Engineer: The target is a PqqD family protein from Priestia: MKQFIRNQDMEAVQLDSEWVILNTEAYTVTKINELGGCCWSLLENPCTIPSLIKSLQTDYHIEDELSFEDMESFLSELIKYGLIDYAN

The starting design is an 84-residue minibinder: SPFYIETKPLPVEEVLKDVLEGFKIKLSLVSGGKVKDVVFENGEYKVEFESEPPQYFAKDSLERLFEVFKRALKKIRKKKAAAQ

The predicted pose of the binder on its target:
Amino acid sequence: MKQFIRNQDMEAVQLDSEWVILNTEAYTVTKINELGGCCWSLLENPCTIPSLIKSLQTDYHIEDELSFEDMESFLSELIKYGLIDYAN
Amino acid sequence: SPFYIETKPLPVEEVLKDVLEGFKIKLSLVSGGKVKDVVFENGEYKVEFESEPPQYFAKDSLERLFEVFKRALKKIRKKKAAAQ
């Protein structure tokens, strides 16, 4: 099962409930919402999609129904912009 | 999808201007609107836009944002120096 991890050397700050992430390698500014920010925090360590969904529900008390496809699409966007990568 | 993500290019040359114009460019990148003016009053920043109502930001929130930009630009300068 694929594991994902946050790339090092990003500058990130929380602004209200959203996150702003600067990628100094790709010269981009990325804004993500609160739910994405929880994922960003969890991805300090290697995670799978099922483990991310479980952690959001148990640790962050997210009641929304989170689909594998929505998470996969979100992580694919983060990979596209170099914010995360595969850990294995 | 319950996730929101939006990515924009960082215009390095414009953001390296650490004067009032660089301040407005940094705010425009994160707010999504074109910033007309920024005024500090009553312990917070009032950000005026050309086509939208003003927004108010806590002093420490914007100052943390500018610290993040400052660190990012420092890294870019070091990488450019090392590549020469």

What does the site look like?

Analyst: Every structure and binding outcome here comes from computation rather than experiment. Binder F3 and I5 rest on a largely hydrophobic patch that includes target I32, L35, F74 and L78. The binder's backbone from Y4 to L10 pairs with the target's between Y27 and N33. Binder helix 3 crosses target V13 and L22 and forms salt bridges with D9, E11 and E25.

Engineer: Binder L10, in a loop, touches target Y27, T28 and V29, with a backbone hydrogen bond to Y27. Does L10F compromise recognition of the target?

Analyst: No, predicted recognition is essentially unaffected. Phenylalanine keeps the same neighbours and backbone bond. The starting design remains the running best.

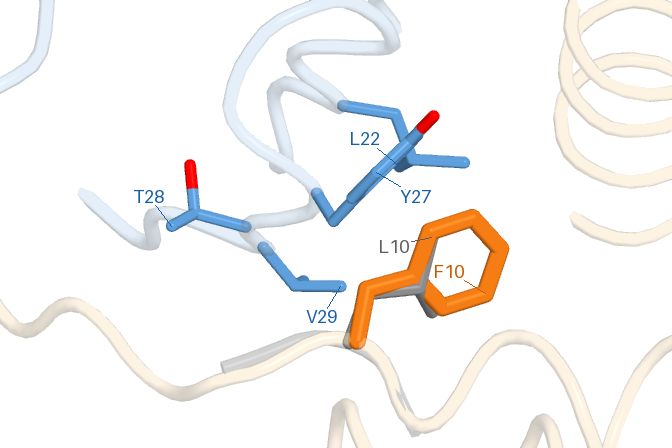
L10F is shown with the old side chain gray, the new one orange, and target L22, Y27, T28 and V29 blue. Each close-up shows one of several predicted models, with close polar atoms joined by dashes; some don't hold up in repeat predictions, and the text doesn't count them.

Engineer: Binder K80, in helix 3, has no lasting contact with the target. If we make K80L, do we lose affinity?

Analyst: No, we gain predicted affinity, and K80L is carried forward. Leucine makes no persistent contact either, so the contacts don't explain the gain. It may support the binder's own helix.

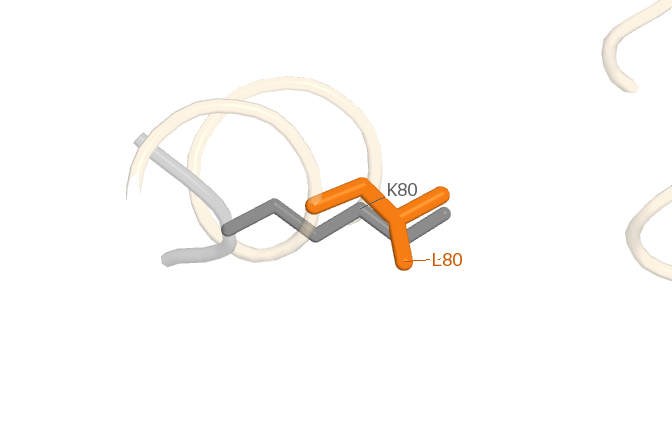
K80L is shown, with no target residue near enough to draw.

Engineer: With K80L in place, binder L10 still meets target Y27, T28 and V29. How does L10F affect the thermodynamic favourability of binding now?

Analyst: Computed favourability goes down, so leucine stays. The ring retains those contacts, but binder L65 loses target V13 and binder V68 loses target A12. In this background, the mutation may shift how helix 3 sits.

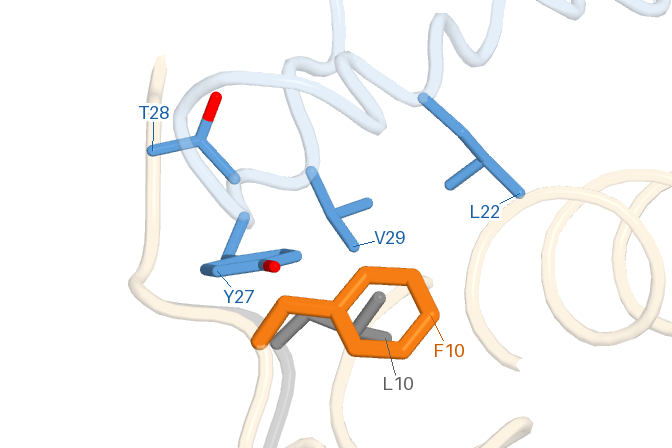
L10F is shown beside target L22, Y27, T28 and V29.

Engineer: Binder S31, in helix 2, only grazes target K31. Describe the change in predicted affinity resulting from S31L.

Analyst: Predicted affinity rises, and S31L joins the running best. Leucine brushes target L15 as well as K31. A little extra nonpolar coverage may help, though both contacts are faint.

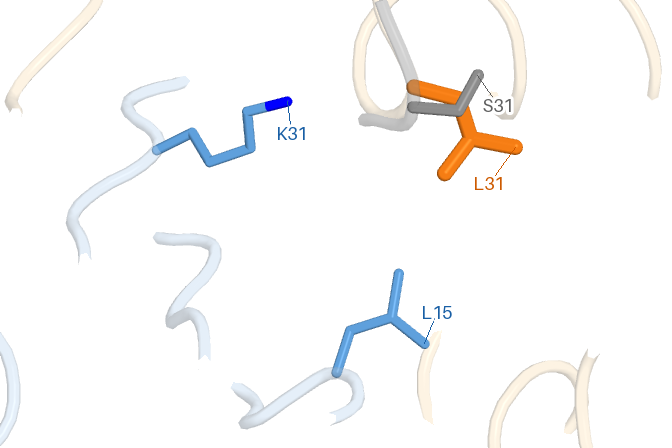
S31L is shown near target L15 and K31.

Engineer: Binder A72, in helix 3, sits against target E11 and L22. If we introduce A72V, should we expect the binder to improve?

Analyst: No, expect a decline. Valine also reaches target T24, but binder L65, V68 and I76 lose their respective contacts with target V20, L22 and T24. A beta-branched side chain suits helices less well and may crowd this spot.

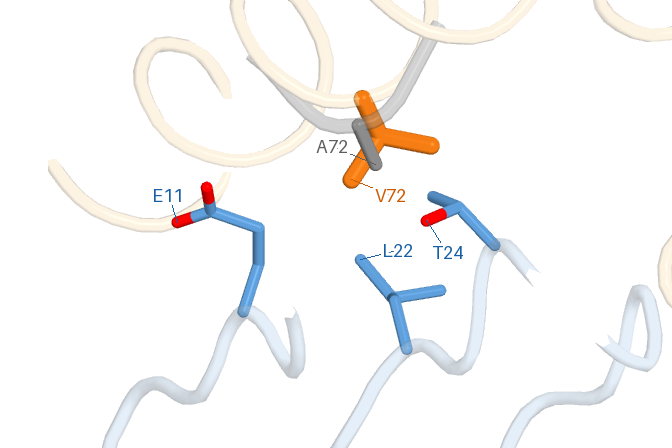
A72V is shown facing target E11, L22 and T24.

Engineer: Binder L65, also in helix 3, leans on target V20. Does L65A compromise recognition?

Analyst: Yes, modelled recognition is compromised. Alanine touches target V13 and L15 instead, while binder V68 loses target L22. Leucine's reach probably helps position the helix over the target's strands.

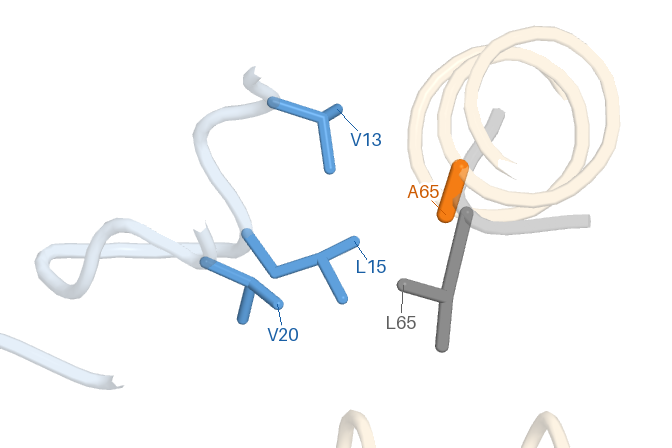
L65A is shown with target V13, L15 and V20.

Engineer: Binder R71, in helix 3, lies against target E11 and forms a salt bridge with it. If we make R71A, do we lose affinity?

Analyst: No, predicted affinity is kept, and the running best is unchanged. Alanine still touches E11 without the charge pair. That bridge seems to add little, perhaps because water competes for both charges.

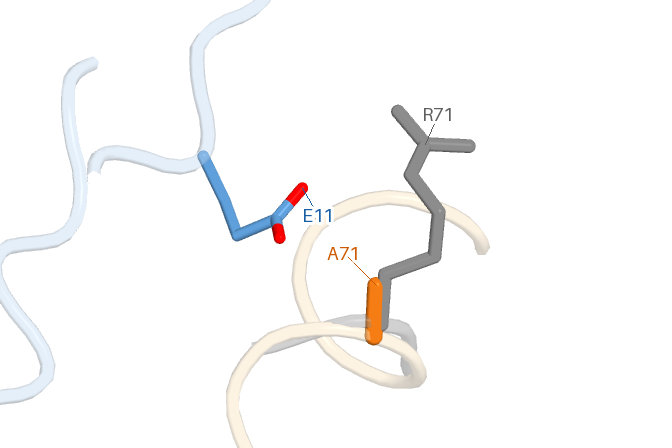
R71A is shown opposite target E11.

Engineer: Back at binder A72, against target E11 and L22, how is the favourability of binding affected by A72S?

Analyst: It goes up in the prediction, and A72S is kept. Serine touches only L22, while binder K75 gains packing against target E11 and binder Y4 against target K31 and I32. Other contacts lapse, including binder V68 with target L22. Serine shows no hydrogen bond to the target, so a small, unbranched residue may simply allow better seating.

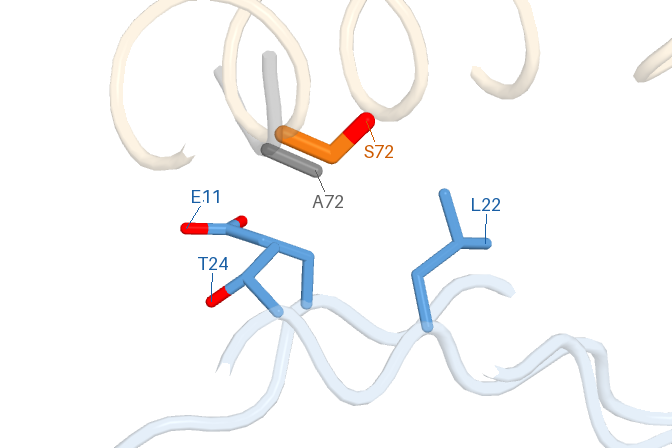
A72S is shown facing target E11, L22 and T24.

Engineer: Binder R64, in helix 3, skims target V13 and Q14. Describe the change in predicted affinity with R64S.

Analyst: Predicted affinity falls. Serine retains only a faint contact with V13, and binder V68 regains target L22. These small changes explain little, though arginine's charge may suit the target's acidic surface.

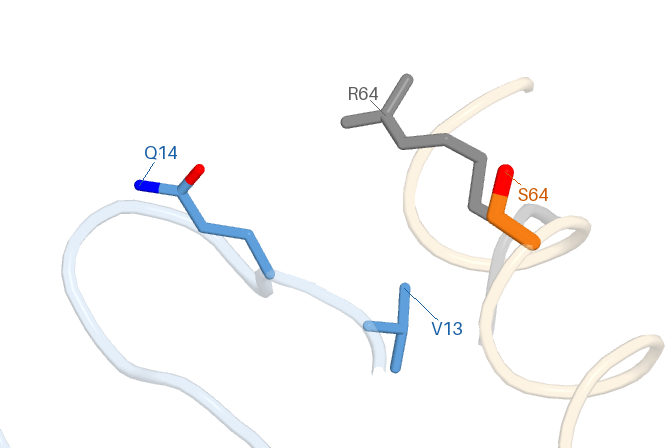
R64S is shown near target V13 and Q14.

Engineer: Binder V68, in helix 3, now contacts target E11 and V13. Should we expect V68Y to improve the binder?

Analyst: No, a decline is expected. Tyrosine covers target E11, A12, V13 and L22 and hydrogen-bonds to the backbone of E11 and L22. However, binder L65 loses target V20, and binder K75 loses its salt bridge to target D9. The ring's local gains probably come at the expense of the helix's overall fit.

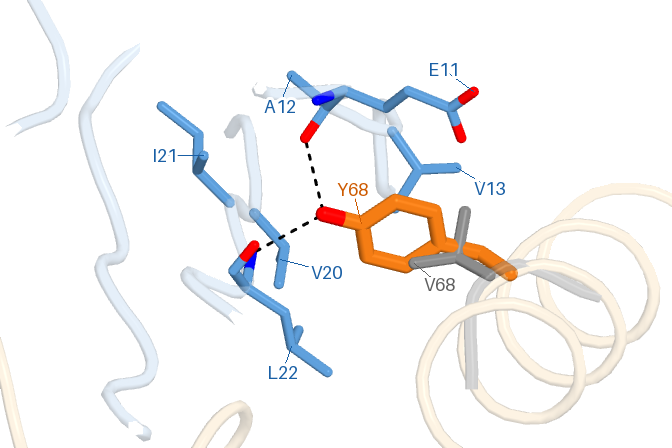
V68Y is shown among target E11, A12, V13, V20, I21 and L22.

Engineer: Binder P2, in the N-terminal loop, rests on target L35 and D70, and its backbone hydrogen-bonds to N33. Does P2T compromise recognition?

Analyst: Yes, predicted recognition suffers. Threonine keeps N33 and L35 but loses D70. Contacts also shift elsewhere, with binder Y4 leaving target K31 and binder K75 leaving target D9, so the cause need not be local.

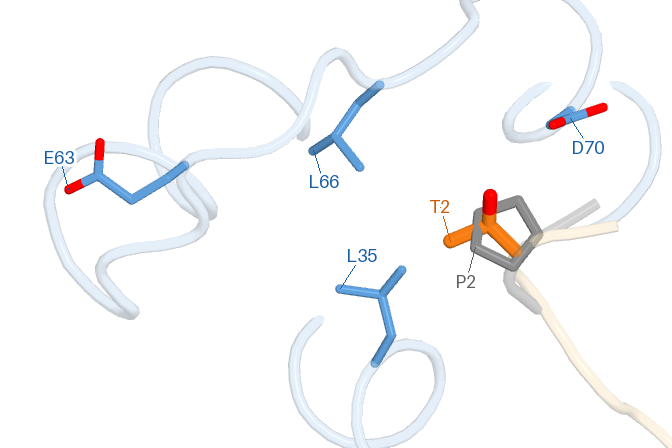
P2T is shown with target L35, E63, L66 and D70.

Engineer: Binder L10 now touches target Y27 and V29, with its backbone bond to Y27 intact. If we make L10W, do we lose affinity?

Analyst: Yes, predicted affinity falls sharply. Tryptophan adds contacts with target L22 and T28, including a hydrogen bond to T28's backbone. Meanwhile binder S72 loses target L22, binder L65 loses target V20, and binder K79 loses its hydrogen bond to target Y27. The bulky indole may intrude where helix 3 needs to sit.

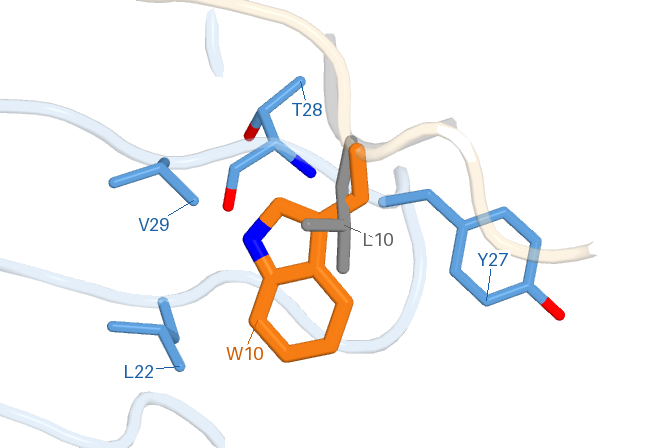
L10W is shown beside target L22, Y27, T28 and V29.

Engineer: Binder K26, in helix 2, has no consistent partner on the target. How does K26L affect the thermodynamic favourability of binding?

Analyst: Computed favourability goes up, making this variant the running best. Leucine settles against target V29, as does binder L29, while binder L10 trades V29 for target T28. An aliphatic side chain likely covers this nonpolar spot better than charged lysine does.

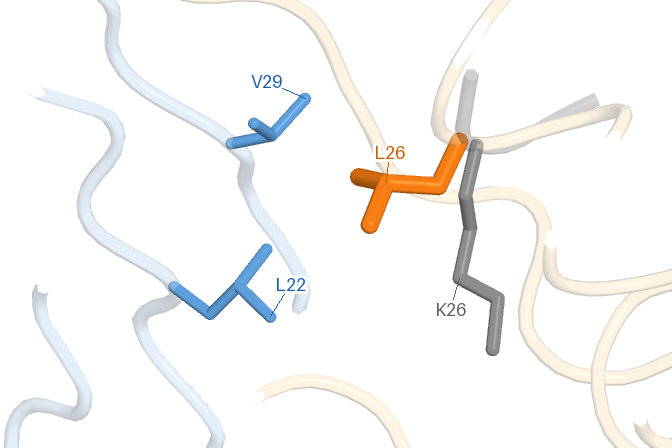
K26L is shown near target L22 and V29.

Engineer: Starting from that binder L26 against target V29, describe the change in predicted affinity with L26W.

Analyst: Predicted affinity falls, so leucine stays. Tryptophan only grazes target V20, L22 and V29, while binder F57 loses target D16 and binder L65 loses target V20. The broad, rigid ring seems to fit less snugly than leucine.

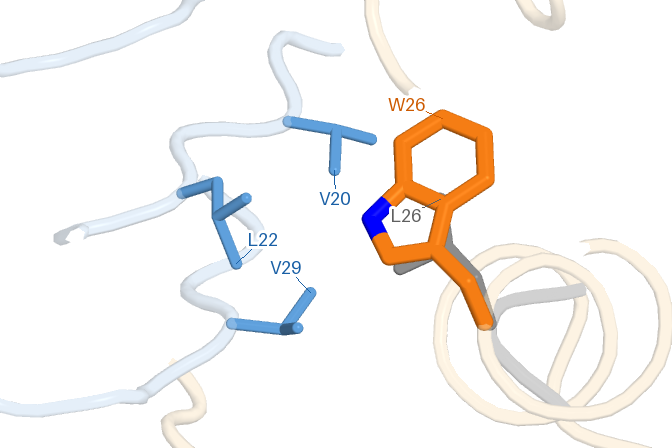
L26W is shown with target V20, L22 and V29.

Engineer: Binder F57, in strand 4, lies against target L15 and D16. If we introduce F57S, should we expect improvement?

Analyst: No, expect a decline. The residue's backbone now hydrogen-bonds to D16, but the ring's packing is gone, and binder K79 loses target Y27. The new polar contact probably cannot make up for uncovering hydrophobic L15.

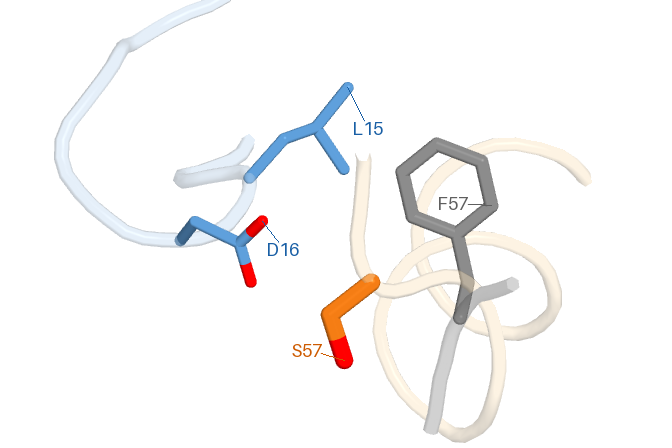
F57S is shown beside target L15 and D16.

Engineer: Binder L10 currently contacts target Y27 and T28 and pairs with Y27's backbone. Does L10Y compromise recognition?

Analyst: No, modelled recognition is about the same, and leucine is retained. Tyrosine preserves those contacts, although binder K79 loses hydrogen bonds to target E25 and Y27. A single ring seems tolerable in some backgrounds without offering an advantage.

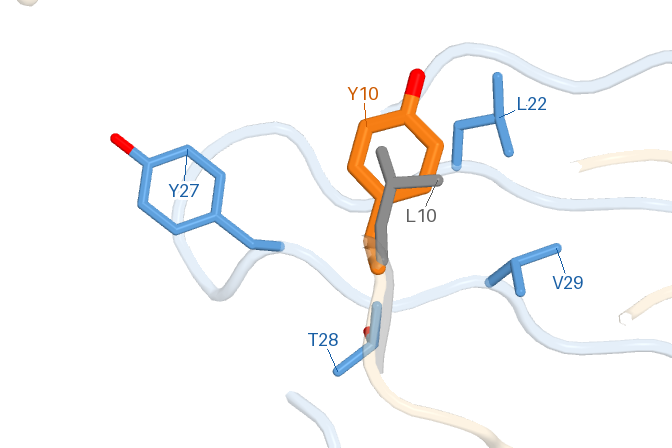
L10Y is shown beside target L22, Y27, T28 and V29.

Engineer: Binder P2 still touches target L35 and D70 and bonds to N33 through its backbone. Do we lose affinity with P2N?

Analyst: No, predicted affinity is kept, though proline stays in the running best. Asparagine holds the backbone bond and gives up both packing contacts. Those therefore look dispensable, and the local contacts don't explain why threonine fares worse.

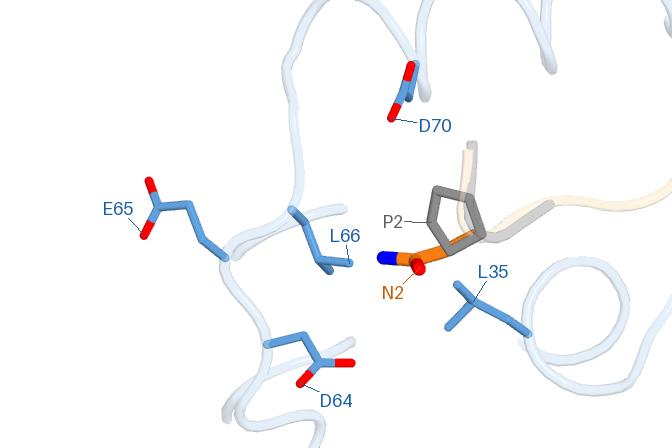
P2N is shown with target L35, D64, E65, L66 and D70.

Engineer: Binder F66, in helix 3, makes no sustained contact with the target. How is the favourability of binding affected by F66Y?

Analyst: It is essentially unaffected in the prediction, and the mutation is not kept. Tyrosine doesn't engage the target either, so its hydroxyl presumably has little to contribute.

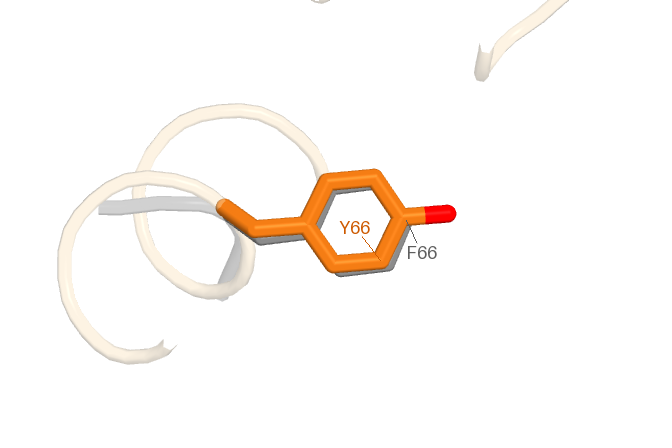
F66Y is shown, with no target residue close enough to appear.

Engineer: Binder E6, in strand 1, pairs backbone to backbone with target K31. Describe the change in predicted affinity resulting from E6D.

Analyst: Predicted affinity holds steady, and glutamate stays. Aspartate keeps the pairing, though binder K79 loses its hydrogen bond to target Y27. Shortening the side chain probably matters little because this position engages through its main chain.

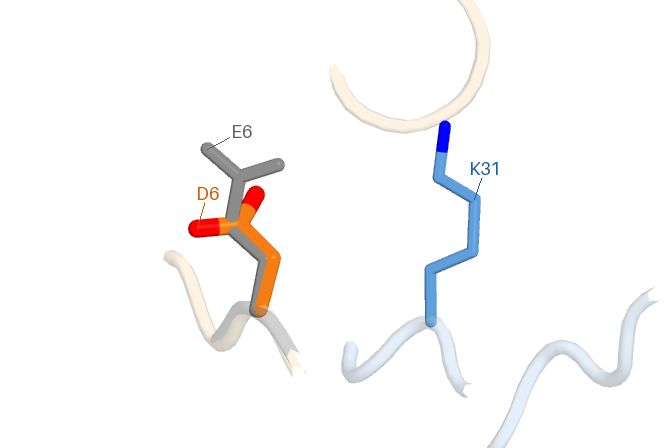
E6D is shown opposite target K31.

Engineer: Which design ranks highest overall?

Analyst: The K26L/S31L/A72S/K80L variant, which ranks far above the start and has a confidently predicted interface. Its sequence is: SPFYIETKPLPVEEVLKDVLEGFKILLSLVLGGKVKDVVFENGEYKVEFESEPPQYFAKDSLERLFEVFKRSLKKIRKKLAAAQ

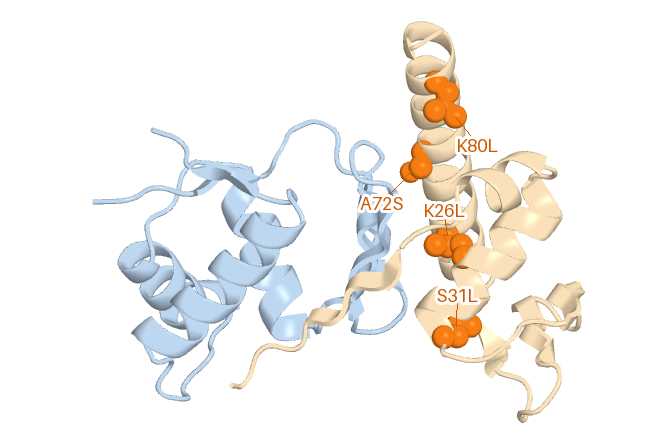
The whole complex is shown with the target pale blue, the binder pale orange, and the side chains that differ from the start as orange spheres.

Engineer: What does this target want from a binder?

Analyst: The predictions favour a strand paired along target Y27 to N33, with nonpolar side chains covering the surfaces on either side. Binder F3 and I5 occupy the patch around target F74, though no variant tests them. Leucine is favoured at binder 26 against target V29, at binder 65 against target V13 and V20, and at binder 31 near target L15. Phenylalanine at binder 57 covers L15 where serine cannot.

Along helix 3, the predictions favour compact residues where the fit is close: valine over tyrosine at 68, and serine over alanine or valine at 72. Binder K75 and K79 meet target E11 and E25, while the salt bridge from binder R71 appears optional. Binder R64 and L80 are preferred for reasons the contacts leave open.

The predictions argue against trimming binder F57 or L65, against threonine at binder 2, and against tryptophan at binder 26 or especially 10, where no aromatic tried beats leucine. Extra contacts from one large side chain seem a poor trade when neighbouring residues lose theirs.